The target, a DUF503 domain-containing protein from Proteiniclasticum sediminis: MIYAGVARIGLRAAYVRSLKEKRSIVLSLKTKVQHQFKVAVAEVEDLNQHQSIVVAVAAVSNERQRVEETLHHILDYIQDNFDVEIVREEINIEQF

The starting antibody Fv: VH: QVQLVQSGAEVKKPGASVKVSCKASGYDFDVNIMHWVRQAPGQGLEWIGKIILRNDKTHFNQKFEDRATLTVDRSTSTVYMELSSLRSEDTAVYYCAKDLFDYMEYWGQGTTVTVSS VL: DIQMTQSPSSLSASVGDRVTITCRTSGNVYGLLAWYQQKPGKAPKLLIYNADDLEDAVPSRFSGSGSGTDYTLTISSLQPEDFATYYCQHHDYSTVTFGGGTKVEIK

Structure prediction before any mutation:
């Protein structure tokens, strides 16, 4: 059984004043999420918006519950460690 | 134009507590992370902890978890660091520092805390 | 937690010398590493972030490099005002670690 989950996560970083500053926080967030949780991460929307960050996260497991737990742990990690507001989350888990 | 202004020097006896303030200006205080770092005489930098101002979540260096407390007064844009059960080894300069994307771009002037009998 | 080892702990050099300071980490920090300069009696000053990005108003004689567990701060032509102690720093997932520092003295 193969389960793959994708989360689309919208973040607001109200303190960010430029695209240069946004790219720095996006680099940190992507790097830490990717390597701590062993998932794929990409910025997918609002690339030209300095206070809005939209990332996609993909996780895979042989159990649906493990995919779900991983995606929720990532949301908690972001909330607890970055000065951002989570303004959207869309989670889709599929069996393959 | 970001400014962090800390409270004045403190002299304490072993076993006491100290509370150092850090007043912030020049940015949106409520959407930031504040770090505390100390430096004993002739020693390196030692991270104490941080507070995320949006939700009051704190993280500490394990060494300080039992003795350090970080609090915030949003009405005055001030963060407080309290260290209890002071020992002579706690003699140091204490800095607040504003987070900038995992790094500390703006620092307070430092507060000297001296612990002596 | 990630451990940070700086070397050397101190060095002496002449004005105009190229100075190299290293920071080794106990695990991969993926380039999420900063360098600070601290002069006596002053707060630290951020020089370099994300391993090789220069902070605004920092002279171009300062540069950073490295990847994985090995990072380097280079001063290409040491100036008298570069007498200071230099620290590396990494913000791990929830916590911050500083290196032990490198004191640079001008001969």
């Amino acid at each position: 059984m193969i389960y793959a989950g994708v989360a689309r996560i919208g973040l607001r970083a109200a303190y960010v004043r430029s695209l240069k500053e946004k790219r720095s926080i996006v680099l940190s967030l992507k790097t830490k999420v990717q390597h701590q949780f062993k998932v794929a991460v990409a910025e997918v929307e609002d690339l030209n918006q300095h206070q809005s960050i939209v990332v996609a996260v993909a996780a895979v497991s042989n159990e649906r519950q493990r995919v779900e737990e991983t995606l929720h742990h990532i949301l908690d990690y972001i909330q607890d460690n970055f000065d951002v507001e989570i303004v959207r989350e869309e989670i889709n888990i599929e069996q393959f | 134009q970001v400014q962090l202004v800390q409270s004045g020097a403190e002299v304490k006896k072993p076993g006491a507590s100290v509370k150092v303030s850090c007043k912030a200006s020049g940015y949106d205080f409520d959407v930031n992370i504040m770090h505390w770092v100390r430096q004993a005489p002739g020693q390196g930098l030692e991270w104490i902890g941080k507070i995320i101002l949006r939700n009051d979540k704190t993280h500490f260096n394990q060494k300080f978890e039992d003795r350090a407390t970080l609090t915030v007064d949003r009405s005055t844009s001030t963060v407080y660091m309290e260290l209890s059960s002071l020992r002579s080894e706690d003699t140091a300069v204490y800095y607040c520092a504003k987070d900038l994307f995992d790094y500390m771009e703006y620092w307070g002037q430092g507060t000297t805390v001296t612990v002596s009998s | 937690d990630i451990q940070m080892t700086q070397s050397p702990s101190s060095l002496s050099a002449s004005v105009g010398d190229r100075v190299t300071i290293t920071c080794r980490t106990s695990g991969n920090v993926y380039g999420l590493l900063a360098w600070y300069q601290q002069k006596p009696g002053k707060a630290p000053k951020l020089l370099i972030y994300n391993a090789d990005d220069l902070e605004d108003a920092v002279p171009s004689r300062f540069s950073g490099s490295g990847s994985g567990t090995d990072y380097t701060l280079t001063i290409s032509s040491l100036q008298p005002e570069d007498f200071a102690t230099y620290y590396c720093q990494h913000h791990d997932y929830s916590t911050v670690t500083f290196g032990g520092g490198t004191k640079v003295e001008i001969k």

The site spanned a helical stretch of the target, including Ser24, Ser28, Lys32 and Gln36, and a patch from Tyr77 to Glu85 where a helix ran into a loop and strand, with loop residue Tyr15 nearby. Below, HC and LC mark the antibody's heavy and light chain residues, numbered sequentially along each chain, and residues without a prefix are the target's. All structures and outcomes here came from computation, with nothing measured at the bench. Each design was made from and compared with the best so far, called the baseline.

Tyrosine in place of HC Arg54, in CDR-H2, was far inferior by the score. The arginine had rested against Val84 and hydrogen bonded to its backbone. The mutant could not be placed reliably on the target, so a poor fit of the rigid ring is only a possible explanation.

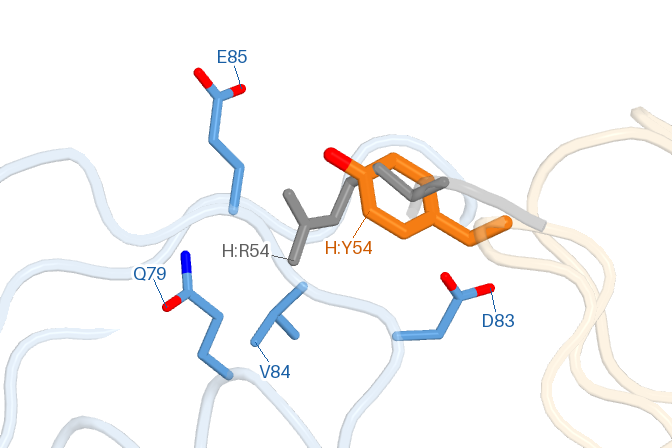
Tyrosine in place of HC Arg54 near Gln79, Asp83, Val84 and Glu85, with the old side chain gray, the new one orange and target residues blue. In every panel, a dashed line is a polar contact in that particular model; the text counts only contacts that most of the models share.

Glycine in place of LC Tyr93, in CDR-L3, scored as far inferior. The tyrosine had lain against Lys32, Gln36 and Tyr77, with its backbone hydrogen bonded to Tyr77. No trustworthy binding arrangement emerged with glycine, which removed that packing surface and may also have loosened the loop.

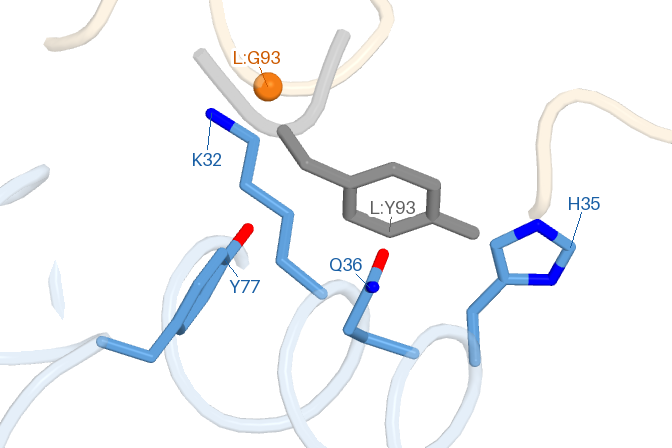
Glycine in place of LC Tyr93, with Lys32, His35, Gln36 and Tyr77.

With asparagine in place of HC Arg54, the design was inferior by the score. Asparagine only grazed Gln79 and Val84, apparently too short to keep arginine's bond to the Val84 backbone. HC Ile52 also lost contact with Asn81. A new hydrogen bond from HC Asn55 to Asp80 and contact between LC Asp53 and Lys20 did not make up the difference.

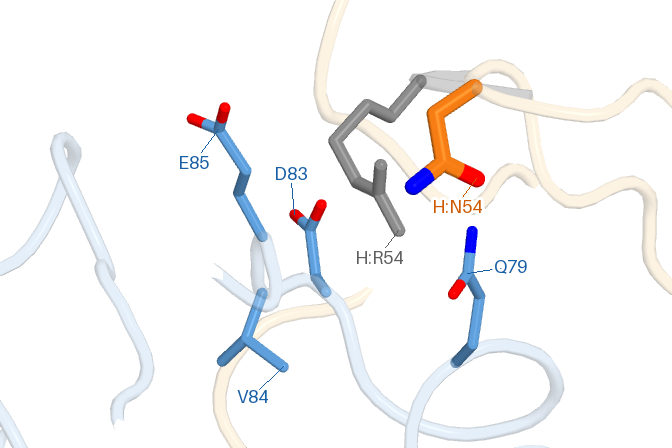
Asparagine in place of HC Arg54, with Gln79, Asp83, Val84 and Glu85.

Isoleucine in place of LC Leu32, in CDR-L1, was far inferior to the baseline. Leucine had nestled against Leu27, Ser28, Thr31 and Lys32 on the helix. The mutant gave no dependable model of the complex. Since isoleucine is the same size but branches closer to the backbone, the result suggested that shape mattered here.

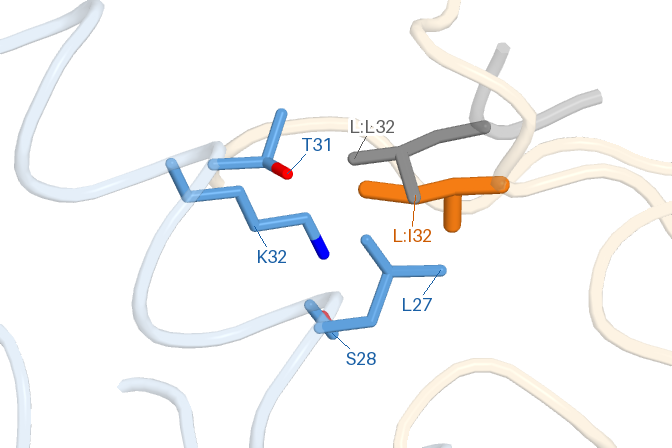
Isoleucine in place of LC Leu32, with Leu27, Ser28, Thr31 and Lys32.

Tyrosine in place of HC Ile52, in CDR-H2, came out far inferior by the score. Isoleucine had sat against Asp80 and Asn81, whereas the mutant's position on the target was uncertain. There may have been too little room for an aromatic ring.

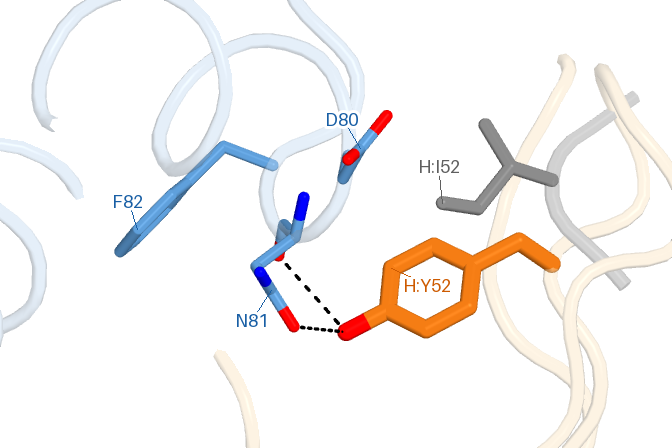
Tyrosine in place of HC Ile52, with Asp80, Asn81 and Phe82.

By the score, tyrosine in place of LC Leu32 was far inferior. Leucine's fit against the helix from Leu27 to Lys32 again gave way to an unreliable model. With both an isomer and a larger aromatic faring badly, the position seemed to need more than just a hydrophobic surface.

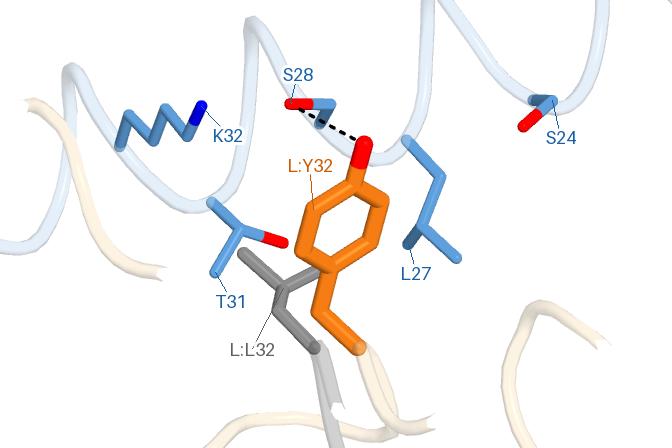
Tyrosine in place of LC Leu32, with Ser24, Leu27, Ser28, Thr31 and Lys32.

Leucine in place of HC Ile33, in CDR-H1, scored about level with the baseline and was not kept. Packing against Asp83 dwindled to a glancing touch, while LC His91 traded its backbone hydrogen bond to Lys32 for packing. Neither hydrocarbon side chain can hydrogen bond to a carboxylate, so perhaps little of value was lost.

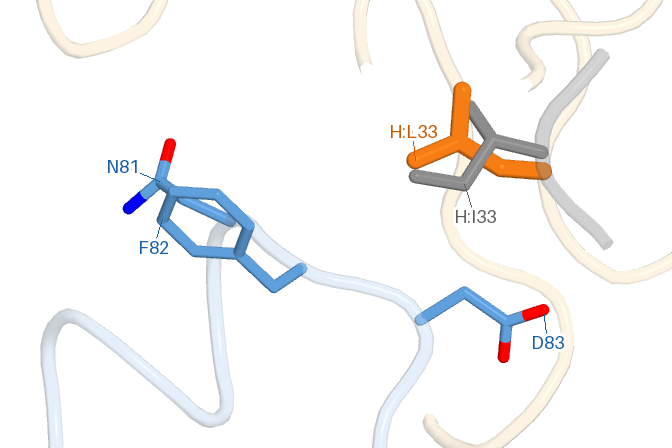
Leucine in place of HC Ile33, with Asn81, Phe82 and Asp83.

Leucine in place of HC Ile52 was superior by the score, and this design became the baseline. Leucine touched Asp80 and Asn81 just as isoleucine had, so its own contacts did not explain the gain. Nearby, HC Arg54 took over from HC Asn55 in bonding to the Gln79 backbone, and farther off LC Asp53 met Lys20. The different branching may have let CDR-H2 settle more comfortably.

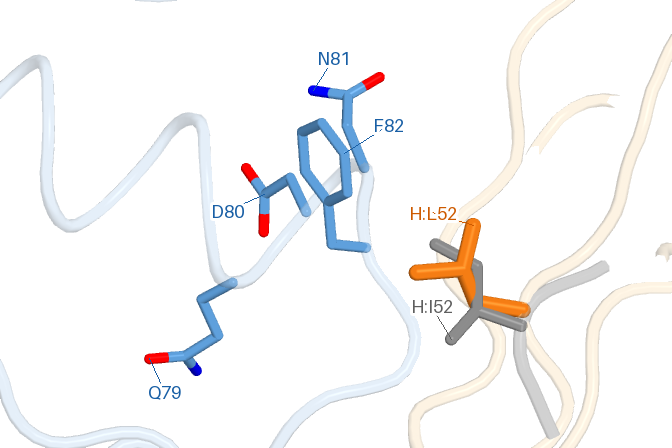
Leucine in place of HC Ile52, with Gln79, Asp80, Asn81 and Phe82.

Isoleucine in place of HC Asp102, in CDR-H3, gave an inferior score. Aspartate had formed a salt bridge with Lys32 and a hydrogen bond with Ser28, while isoleucine merely leaned on Ser28. The HC Arg54 bond to Gln79 and the LC Asp53 contact with Lys20 also disappeared. Depriving Lys32 of its opposite charge was probably a substantial part of the cost.

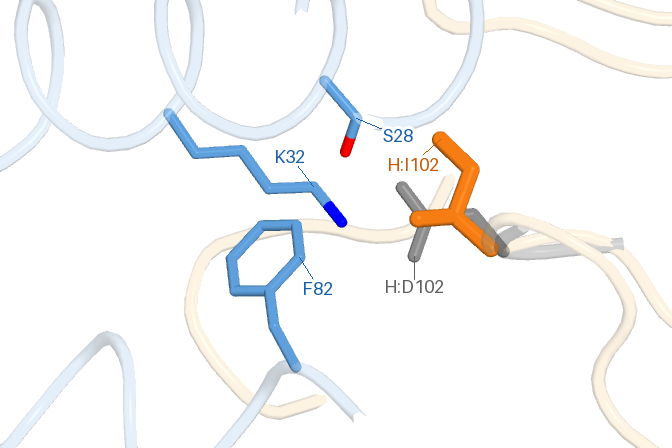
Isoleucine in place of HC Asp102, with Ser28, Lys32 and Phe82.

Alanine in place of HC Phe101, also in CDR-H3, left the score essentially unchanged and was not carried forward. In the baseline, the ring had touched Val16, Glu21, Ser24 and Ile25. Alanine reached only Ser24 and Ile25, but HC Leu100 picked up Glu21 and HC Asn55 regained its bond to the Gln79 backbone. Either the ring had contributed little, or these adjustments offset its loss.

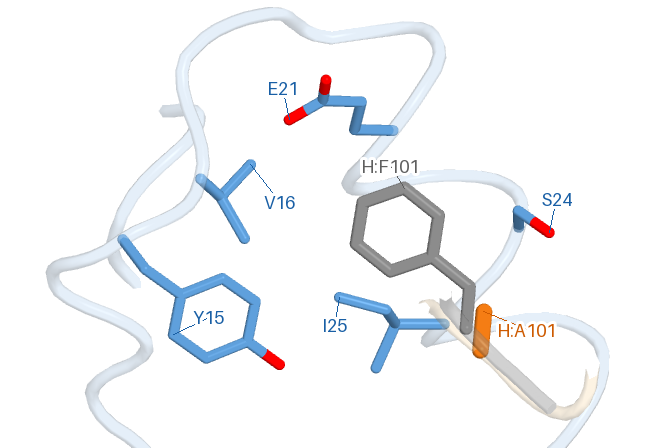
Alanine in place of HC Phe101, with Tyr15, Val16, Glu21, Ser24 and Ile25.

The design with isoleucine in place of LC Tyr93 was inferior by the score. Isoleucine preserved the packing against Gln36 and Tyr77 and the backbone hydrogen bond to Tyr77, but no longer touched Lys32. That pointed to a useful role for the ring, as aromatic faces can pack well along a lysine's hydrocarbon stem.

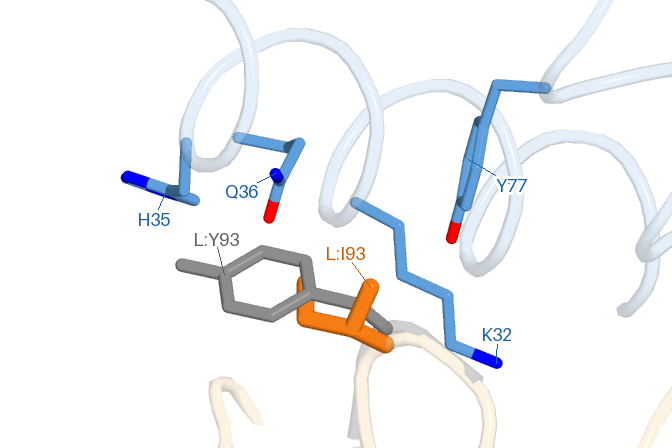
Isoleucine in place of LC Tyr93, with Lys32, His35, Gln36 and Tyr77.

Proline in place of LC Tyr30, in CDR-L1, roughly tied with the baseline, so tyrosine stayed. Proline kept the contact with His35 and gave up Thr31, while neighboring LC Val29 came against Thr31 and Lys32. Lys20 exchanged its contact with LC Asp53 for a salt bridge with LC Asp56. Meanwhile HC Asp102 lost its bond to Ser28, and LC Leu32 parted from Leu27. Gains and losses appeared to cancel.

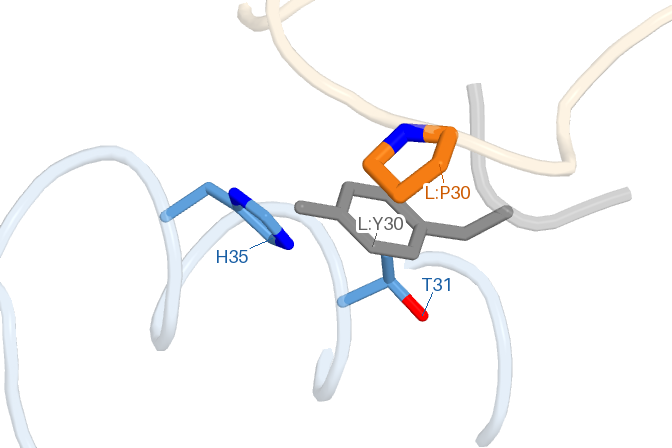
Proline in place of LC Tyr30, with Thr31 and His35.

Histidine in place of HC Phe101 proved superior by the score and joined HC Leu52 in the baseline. Where phenylalanine had spread over Val16, Glu21, Ser24 and Ile25, histidine rested on Ser24 and hydrogen bonded to it. HC Asn55 also recovered its bond to the Gln79 backbone. A ring able to donate and accept hydrogen bonds likely suited this partly polar patch, and the alanine result had already suggested that bulk was dispensable.

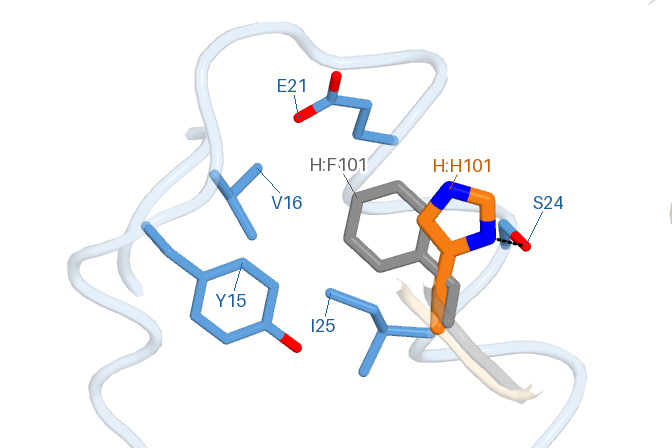
Histidine in place of HC Phe101, with Tyr15, Val16, Glu21, Ser24 and Ile25.

Glycine in place of LC Tyr93, now made in the updated baseline, was inferior by the score. This time the model was interpretable: glycine bonded to Lys32 through its backbone, but tyrosine's packing against Lys32, Gln36 and Tyr77 was gone, along with the bond to Tyr77. HC His101 also lost its bond to Ser24, and LC His91 its backbone bond to Lys32. As with isoleucine, a smaller residue seemed unable to do the ring's job.

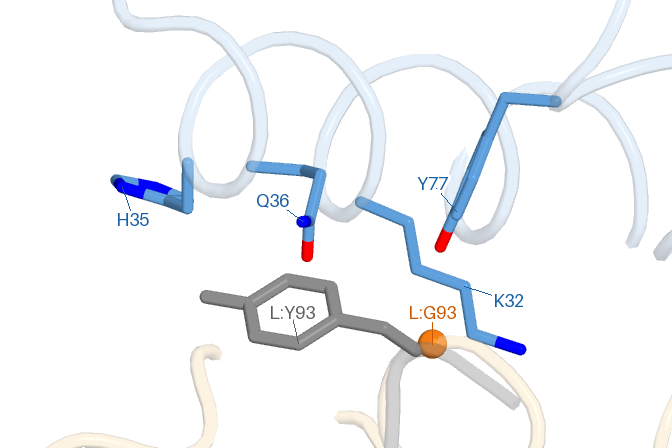
Glycine in place of LC Tyr93, with Lys32, His35, Gln36 and Tyr77.

Serine in place of HC Ile33 was superior by the score, and the mutation was kept. Isoleucine had simply pressed against Asp83, whereas serine hydrogen bonded to it through both hydroxyl and backbone. Giving the carboxylate a polar partner, which leucine had not done, was the likely benefit. HC Leu52 shifted from Asp80 to Phe82, and HC His101 moved its hydrogen bond from Ser24 to Tyr15. The gain came even though HC Asp102 lost its bond to Ser28 and HC Asp99 ended up near the similarly charged Asp83.

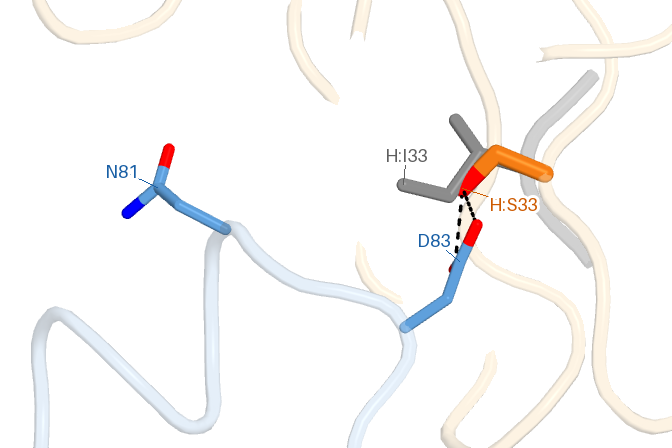
Serine in place of HC Ile33, with Asn81 and Asp83.

The best design overall carried HC Ser33, HC Leu52 and HC His101, with the light chain unchanged. It was far superior to the start by the score, and its interface was predicted with confidence.

Its sequence: VH: QVQLVQSGAEVKKPGASVKVSCKASGYDFDVNSMHWVRQAPGQGLEWIGKILLRNDKTHFNQKFEDRATLTVDRSTSTVYMELSSLRSEDTAVYYCAKDLHDYMEYWGQGTTVTVSS VL: DIQMTQSPSSLSASVGDRVTITCRTSGNVYGLLAWYQQKPGKAPKLLIYNADDLEDAVPSRFSGSGSGTDYTLTISSLQPEDFATYYCQHHDYSTVTFGGGTKVEIK

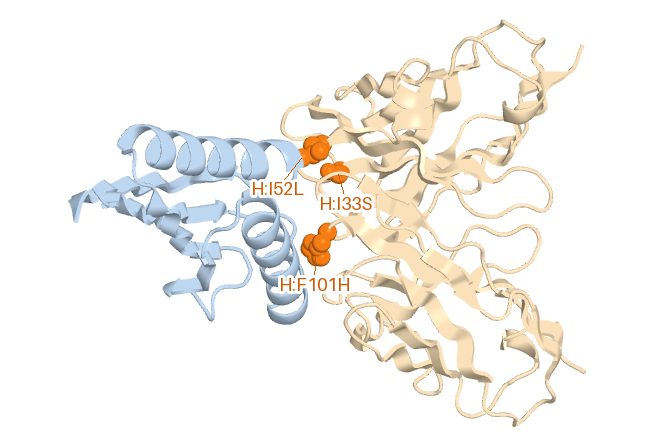
The whole final complex, with the target pale blue, the binder pale orange and the side chains that differ from the start as orange spheres.

On the target's helical stretch, the predictions favored surrounding Lys32 with a negative charge at HC 102, a hydrogen bonding partner such as LC His91, and leucine at LC 32. They favored tyrosine at LC 93 to cover Gln36 and Tyr77, although its contact with Lys32 was absent from the final model. At HC 101, among Tyr15, Glu21 and Ser24, a polar ring was preferred to a purely hydrophobic one.

Along Gln79 to Val84, the predictions favored a small hydrogen bond donor at HC 33 for Asp83, leucine at HC 52, and arginine's long reach at HC 54 for the target's backbone. HC Lys57 and HC His59 supplied a modelled salt bridge and hydrogen bonds around Asp80 and Asn81, but were never varied. The changes to avoid, by these predictions, were tyrosine at HC 52, tyrosine or asparagine at HC 54, isoleucine or tyrosine at LC 32, a smaller residue at LC 93, and a hydrophobic replacement for the charge at HC 102.